Designing a minibinder against aminoglycoside 6'-N-acetyltransferase

The target is aminoglycoside 6'-N-acetyltransferase from the Terrabacteria group.

Target sequence: MELSGEQVLLRPVADHEIEILAGIVREPEVAAWWPPPDDYEGMLVVVHEGEVIGAIQFDEENDPEFRRAGIDIFLTARQHGKGLGTDAVRTLARWLVRERGHHRLTIDPAAANTVAIRSYRKVGFKPVGVMRAYWRNHRTGVWEDGLLMDLLAEELT

Starting binder: MERQWNPPEYRRGLRVFREAYFEKRGLPEDDAEGRREARRIFEELIQRHPDLTLREVRERGRRL

Predicted complex (target, then binder):
């Protein structure tokens, strides 16, 4: 599976790329919001100009009564502020809507991560509500809030 | 040894487990009973075996 955006390519992670992703997750700006994963099984790499710059993943609820899909992403800090995260999320969101038939998508960034939240709003995600004490910050031990955001298929930009 | 709640990892783990579980049984992706049963099995699995990698979780989905 390969998905092409305006500036990014999404594809399955290769075994030799795991150390690249582990290095990105250890960057302080990424680690502030992402606990390091135990492994990267099922992730897609985000590729920009031939460089692996991060990873993106999805989950699906395909029960016909509760259908939705969710997205999670991280990128190297060296590539923040260039619209590449927006492009990656939009690319995967389009595939989830158009090819997988989802009418509703969710994403749940840390509530304090205002940069990520702005990026997701550009895709069409809207705030639903603060999930209090939603995730444990592995660096501080403190339970921190998340912001639930969702997007209906017709709102995707 | 205590498993920390990590929502993205839980969701990815459940997805890879369900993919393998459904493939083994030839279930359509929207089979509601199969999705609920796979979640129940997955949750029991990670509670009993908190040290499994997600690759190992996928392999268990093929066997269970």
């Amino acid at each position: 599976m390969e998905l092409s955006g305006e500036q990014v390519l999404l594809r399955p992670v290769a075994d030799h790329e795991i150390e690249i992703l582990a290095g990105i997750v250890r960057e302080p700006e990424v680690a502030a919001w992402w606990p390091p994963p135990d492994d990267y099984e099922g992730m897609l790499v985000v590729v920009h100009e031939g460089e692996v710059i991060g990873a993106i993943q999805f989950d699906e609820e395909n029960d016909p009564e509760f259908r939705r899909a969710g997205i999670d992403i991280f990128l190297t800090a060296r590539q923040h502020g260039k619209g590449l995260g927006t492009d990656a999320v939009r690319t995967l969101a389009r595939w989830l809507v158009r090819e997988r038939g989802h009418h509703r998508l969710t994403i749940d960034p840390a509530a304090a991560n205002t940069v990520a939240i702005r990026s997701y709003r550009k895709v069409g995600f809207k705030p639903v509500g603060v999930m209090r004490a939603y995730w444990r910050n592995h660096r501080t031990g403190v339970w921190e809030d998340g912001l639930l955001m969702d997007l209906l298929a017709e709102e995707l930009t | 040894m205590e498993r920390q709640w990590n929502p993205p990892e839980y969701r990815r783990g459940l997805r890879v487990f369900r993919e393998a579980y459904f493939e083994k049984r030839g279930l359509p992706e929207d089979d509601a009973e199969g999705r609920r049963e796979a979640r129940r099995i997955f949750e029991e699995l990670i509670q009993r075996h908190p040290d499994l990698t997600l690759r190992e979780v996928r392999e268990r989905g093929r066997r269970l």

All structures and binding outcomes here are computed predictions, unsupported by experiment.

Problem 1. Does the binder swap p.Gln4Glu give a design at least as good as the start?

Solution. Yes, predicted binding is about the same. In the binder's opening loop, Gln4 hydrogen-bonds to target Arg136, whereas Glu4 rests against it in a salt bridge. The charge pair brings no clear gain, so the start remains the working design.

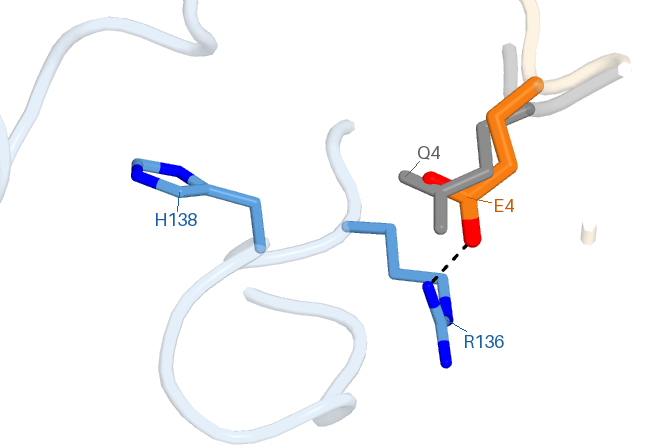
The p.Gln4Glu swap near target Arg136 and His138, with the old side chain gray, the new one orange and target residues blue. Throughout, dashed lines are the polar contacts of just the one model drawn; the text counts only contacts that most of the models share.

Problem 2. What happens to affinity with p.Ala32Pro and p.Leu54Phe?

Solution. Predicted affinity falls sharply, and both swaps are dropped. Binder Ala32 grazes target Asp63, while Leu54 lies against target Asp39 and Glu41. The variant has no reliable placement. Proline may disturb helix 2, or phenylalanine may crowd the start of helix 3.

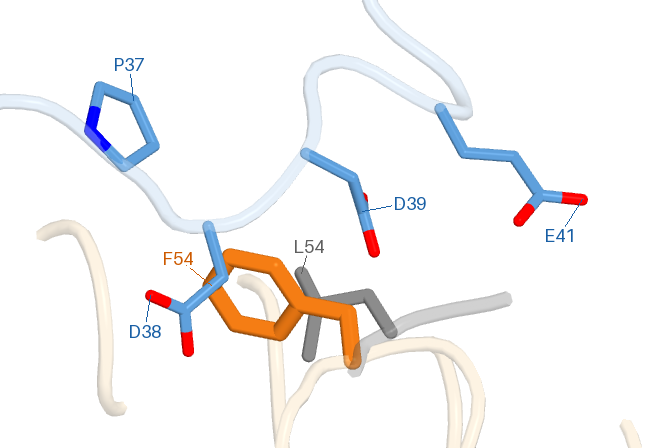
The p.Leu54Phe swap near target Asp39 and Glu41.

Problem 3. Is p.Pro7Ile affinity-enhancing, affinity-reducing or neutral?

Solution. Strongly affinity-reducing in the prediction, so it is discarded. Binder Pro7 begins helix 1 against target Tyr134, and isoleucine yields no convincing complex. Proline's compact, rigid ring probably provides a fit that hydrophobicity alone cannot.

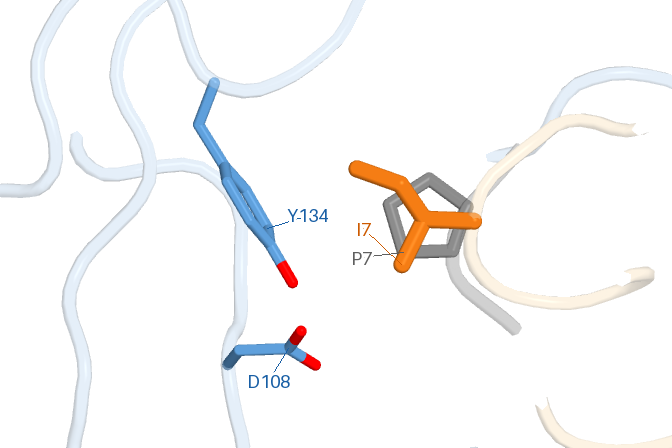
The p.Pro7Ile variant overlaid on the earlier pose, near target Asp108 and Tyr134.

Problem 4. Are p.Glu9Gln, p.Arg11Gly, p.Arg12Lys and p.Ala32Gln tolerated together without loss of affinity?

Solution. No, much predicted affinity is lost, and the working design stands. On helix 1, binder Arg11 forms salt bridges with target Asp59, Asp72 and Asp108. Binder Arg12 pairs with target Asp39 and hydrogen-bonds to Gln57 and nearby target backbone. The variant cannot be placed with confidence. Losing these arginines from such an acidic site is a plausible cause, though no swap is isolated.

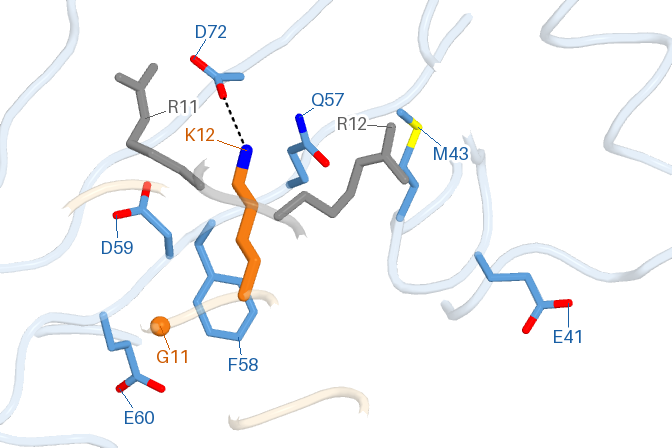
The p.Arg11Gly and p.Arg12Lys swaps near target Glu41, Gln57, Asp59 and Asp72.

Problem 5. Does a variant with p.Glu9Gln and p.Arg12Ser at least match the working design?

Solution. No, its predicted binding falls far short, and it is set aside. Neutralizing binder Glu9 should ease repulsion from target Asp38, but serine lacks the reach and charge of Arg12. No dependable complex emerges, which again suggests that this arginine matters.

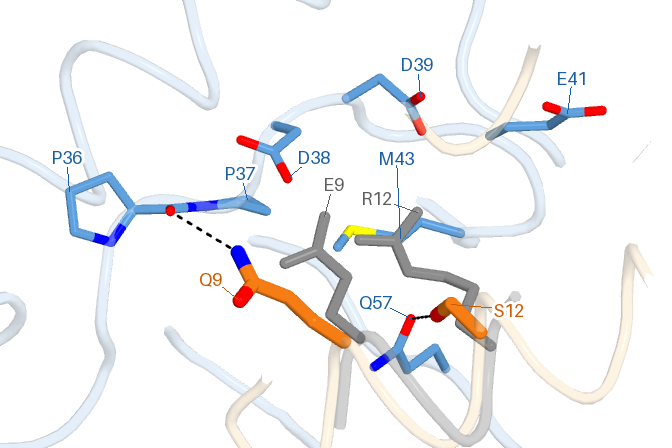
The p.Glu9Gln and p.Arg12Ser swaps near target Asp38, Asp39 and Gln57.

Problem 6. How does affinity respond to p.Pro7Trp?

Solution. Modelled affinity drops steeply, so binder Pro7 stays. Tryptophan could in principle stack on target Tyr134, yet the variant finds no credible binding position. As with isoleucine, extra bulk or lost backbone rigidity may be responsible.

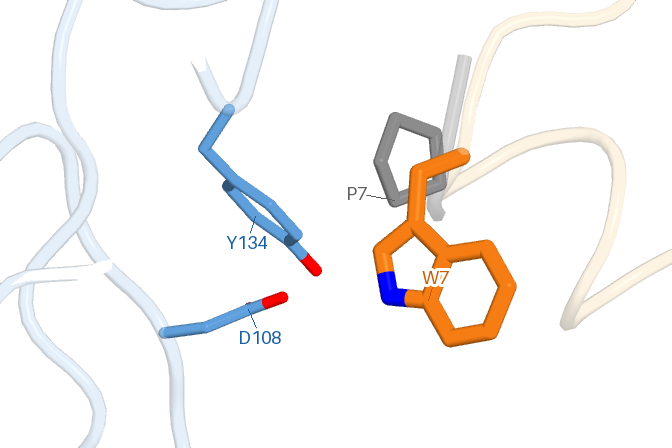
The p.Pro7Trp variant overlaid on the earlier pose, near target Asp108 and Tyr134.

Problem 7. Classify p.Arg3Lys with p.Gln4Glu as affinity-enhancing, affinity-reducing or neutral.

Solution. Predicted to be affinity-enhancing, this becomes the working design. Binder Arg3 has no lasting contact, whereas Lys3 settles against target Asp38 in a salt bridge. Glu4 again pairs with target Arg136. Since Glu4 alone is neutral in step 1, the gain probably comes from Lys3 or from the combination.

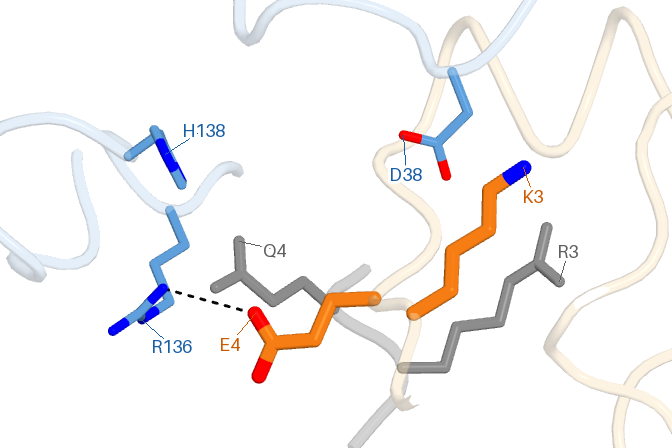
The p.Arg3Lys and p.Gln4Glu swaps near target Asp38 and Arg136.

Problem 8. Can the binder take p.Glu29Asp and p.Leu54Lys without losing affinity?

Solution. No, the predicted loss is large, and neither is kept. The variant's placement is too uncertain to assign contacts. Shortening binder loop residue Glu29 may break its salt bridge to target Arg100. Alternatively, long, charged Lys54 may fit poorly where leucine lies against target Asp39 and Glu41, despite their acidity.

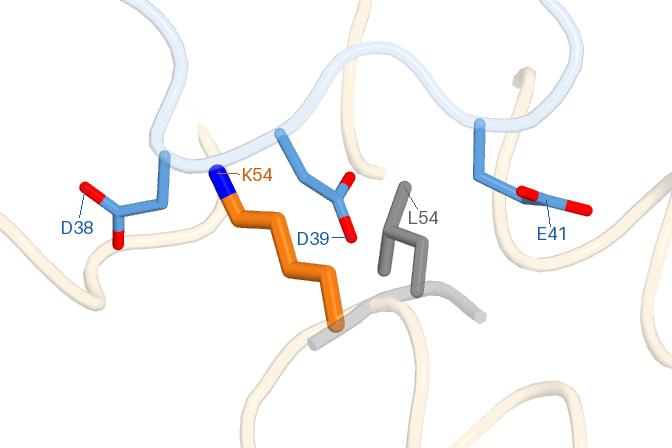
The p.Leu54Lys swap overlaid on the earlier pose, near target Asp39 and Glu41.

Problem 9. With the working design as the bar, does p.Met1Arg plus p.Arg55Met clear it?

Solution. No, computed binding is far weaker, and both are dropped. Binder Met1 has no steady partner, but Arg55 on helix 3 bridges to target Asp15 and Glu41. The variant gives no trustworthy complex, and losing that positive charge seems the likelier cause.

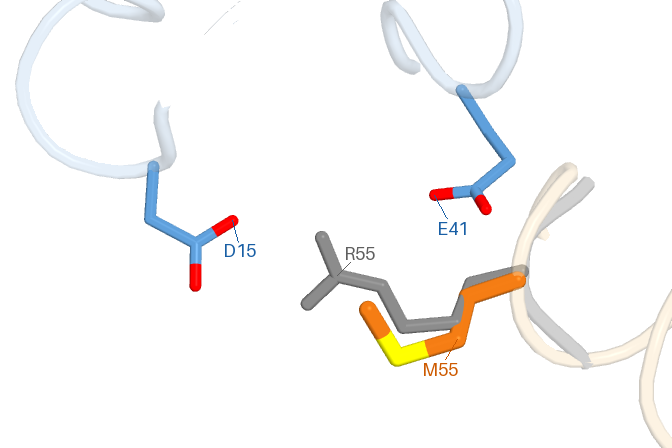
The p.Arg55Met swap overlaid on the earlier pose, near target Asp15 and Glu41.

Problem 10. What do p.Arg15His and p.Leu54Val do to affinity?

Solution. Predicted affinity rises, and both carry forward. On helix 1, binder Arg15 hydrogen-bonds to the backbone of target Gly42 and Phe58, whereas His15 lies along target Phe58, Asp59 and Glu60. Binder Val54 keeps the backbone hydrogen bond to target Asp39 and still touches Glu41. Elsewhere, binder Glu29 gains a hydrogen bond to target Asn62 but nears the like-charged Glu60. Smaller side chains may seat the helices better, though neither swap can be credited alone.

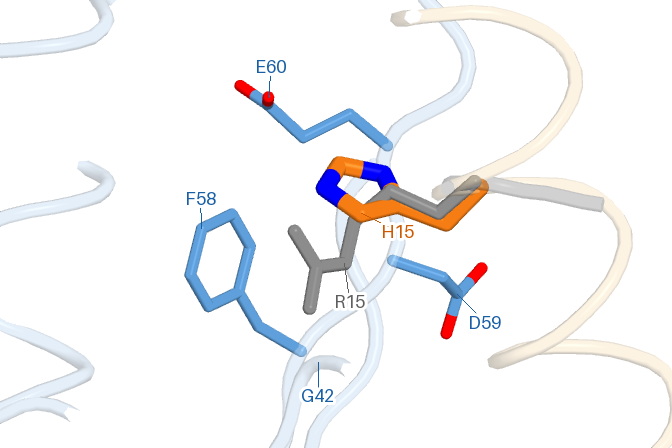
The p.Arg15His swap near target Gly42, Phe58, Asp59 and Glu60.

Problem 11. Is p.Asp30Glu with p.Arg35Lys enhancing, reducing or neutral for affinity?

Solution. Strongly reducing, by prediction, so neither stays. Binder position 30 only brushes the target either way. On helix 2, Arg35 pairs with target Glu61 and hydrogen-bonds to the Glu60 backbone, while Lys35 retains only contact with target Asn62. Losing that salt bridge with no replacement may explain the drop.

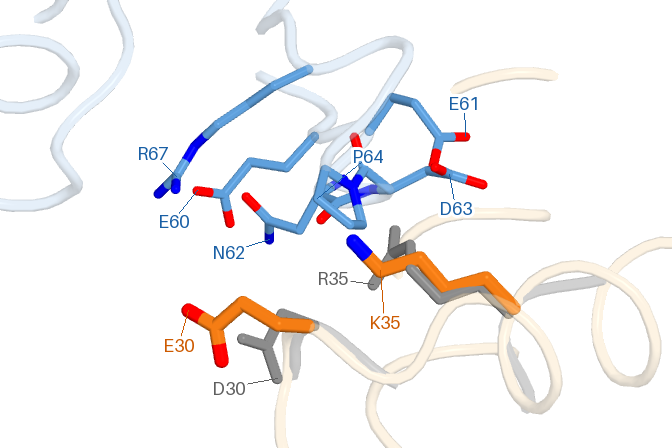
The p.Asp30Glu and p.Arg35Lys swaps near target Glu60, Glu61, Asn62 and Pro64.

Problem 12. Is p.Pro8Ala tolerated without loss of affinity?

Solution. Yes, predicted affinity even improves, and Ala8 joins the working design. It keeps proline's backbone hydrogen bond to target Gln57 and contact with Asp72, but no longer touches target Trp34. Binder Asn6 also leaves target Pro35. These contacts do not explain the gain.

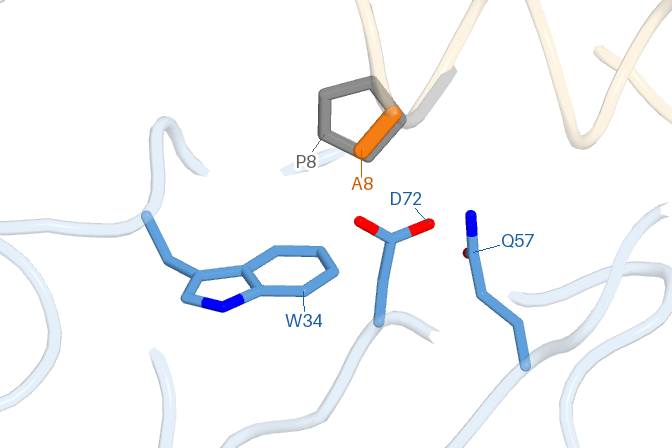
The p.Pro8Ala swap near target Trp34, Gln57 and Asp72.

Problem 13. Is a binder with p.Glu4Asn and p.His15Arg at least as good as the working design?

Solution. No, it falls short in predicted binding and is set aside. Binder Asn4 loses the salt bridge to target Arg136. Arg15 regains its hydrogen bonds to target backbone but gives up histidine's contact with target Asp59 and Glu60. Either loss could matter.

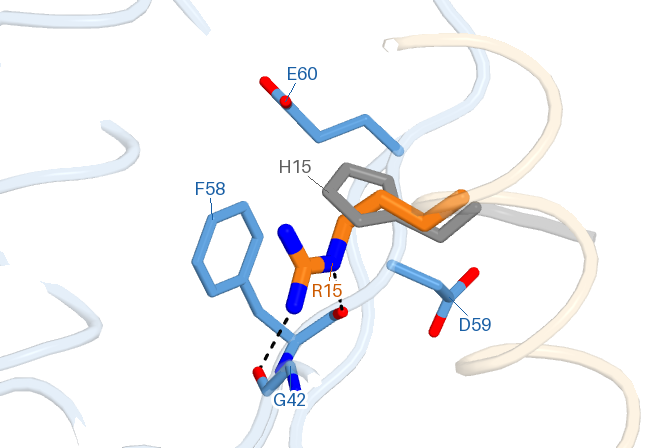
The p.His15Arg swap near target Gly42, Phe58, Asp59 and Glu60.

Problem 14. What happens to affinity when p.Arg35Gln, p.Ala38Gly, p.Arg48Glu and p.Asp51Asn are introduced?

Solution. Computed affinity rises, and all are kept. Binder Gln35 stays against target Asn62 and Asp63 but loses arginine's bonds to Glu60 and Glu61. Binder Arg39 now pairs with target Glu61, perhaps supplying the replacement missing in step 11. The other swapped residues make no lasting target contact, and individual contributions are unknown.

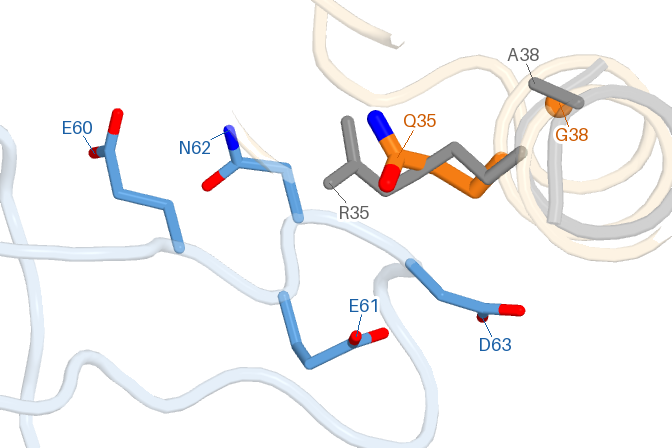
The p.Arg35Gln and p.Ala38Gly swaps near target Glu61, Asn62 and Asp63.

Problem 15. Classify the effect of p.Pro7Arg with p.Gln35Glu on affinity.

Solution. The pair is predicted to be strongly affinity-reducing and is discarded. Binder Arg7 still touches target Tyr134 and adds salt bridges to Asp72 and Asp108, but binder Arg11 loses its bridge to target Asp59. Glu35 hydrogen-bonds to the target Asn62 backbone while placing negative charge beside Glu61. That repulsion, the missing proline or competition between the arginines may outweigh the new bonds.

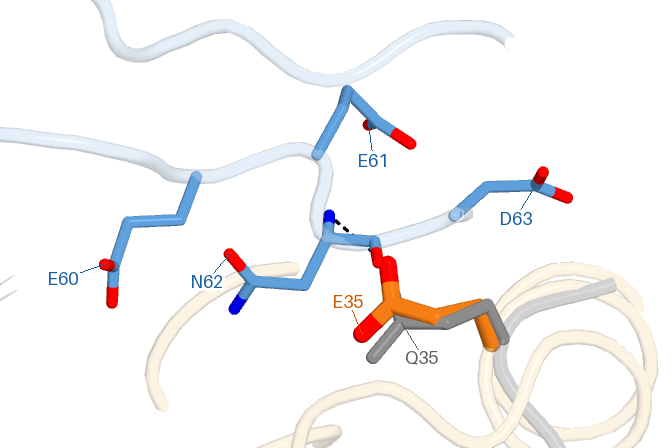
The p.Gln35Glu swap near target Glu61, Asn62 and Asp63.

Problem 16. Does the binder tolerate p.Arg12Glu and p.Ala32Met with affinity intact?

Solution. No, predicted affinity suffers heavily, and the working design stands. Binder Ala32 only skims target Asp63 and Pro64, whereas Arg12 bonds to target Asp39, Glu41 and Gln57. No reliable bound arrangement remains, plausibly because glutamate repels this acidic loop.

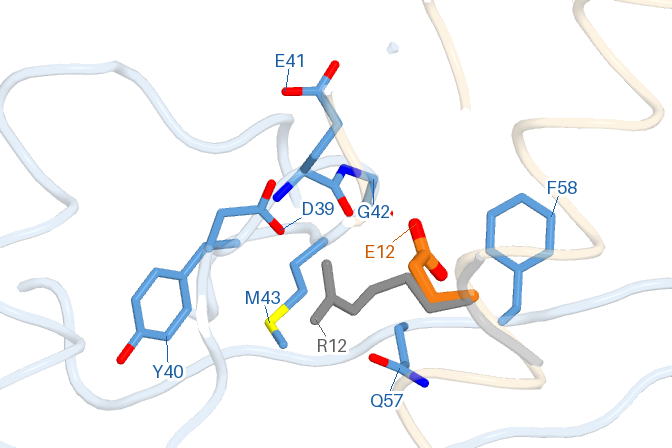
The p.Arg12Glu swap overlaid on the earlier pose, near target Asp39, Glu41 and Gln57.

The best design overall comes from step 14, with a confident modelled interface and far better predicted binding than the start. It carries p.Arg3Lys, p.Gln4Glu, p.Pro8Ala, p.Arg15His, p.Arg35Gln, p.Ala38Gly, p.Arg48Glu, p.Asp51Asn and p.Leu54Val.

Final binder: MEKEWNPAEYRRGLHVFREAYFEKRGLPEDDAEGQREGRRIFEELIQEHPNLTVREVRERGRRL

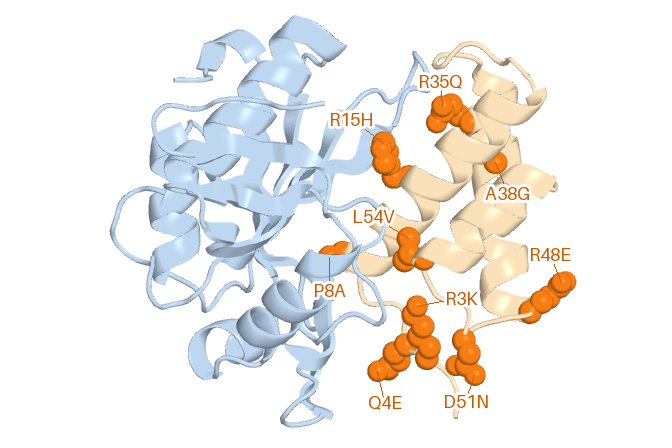
The final complex, with the target pale blue, the binder pale orange and side chains that differ from the start as orange spheres.

The predictions favor a binder that meets this acidic surface with well-placed positive charge: Arg11 and Arg12 on helix 1, supported by Lys3 and arginines at 18, 36, 39, 55 and 58. Binder Glu4 and Glu29 complement target Arg136 and Arg100. Modestly sized side chains suit the other binder contacts, namely proline at 7 and alanine at 8 and, on evidence from combined swaps, histidine at 15, glutamine at 35 and valine at 54.

The predictions argue most directly against replacing binder Pro7. Less directly, they discourage removing Arg11, Arg12 or Arg55, putting phenylalanine or lysine at 54, and putting lysine or glutamate at 35.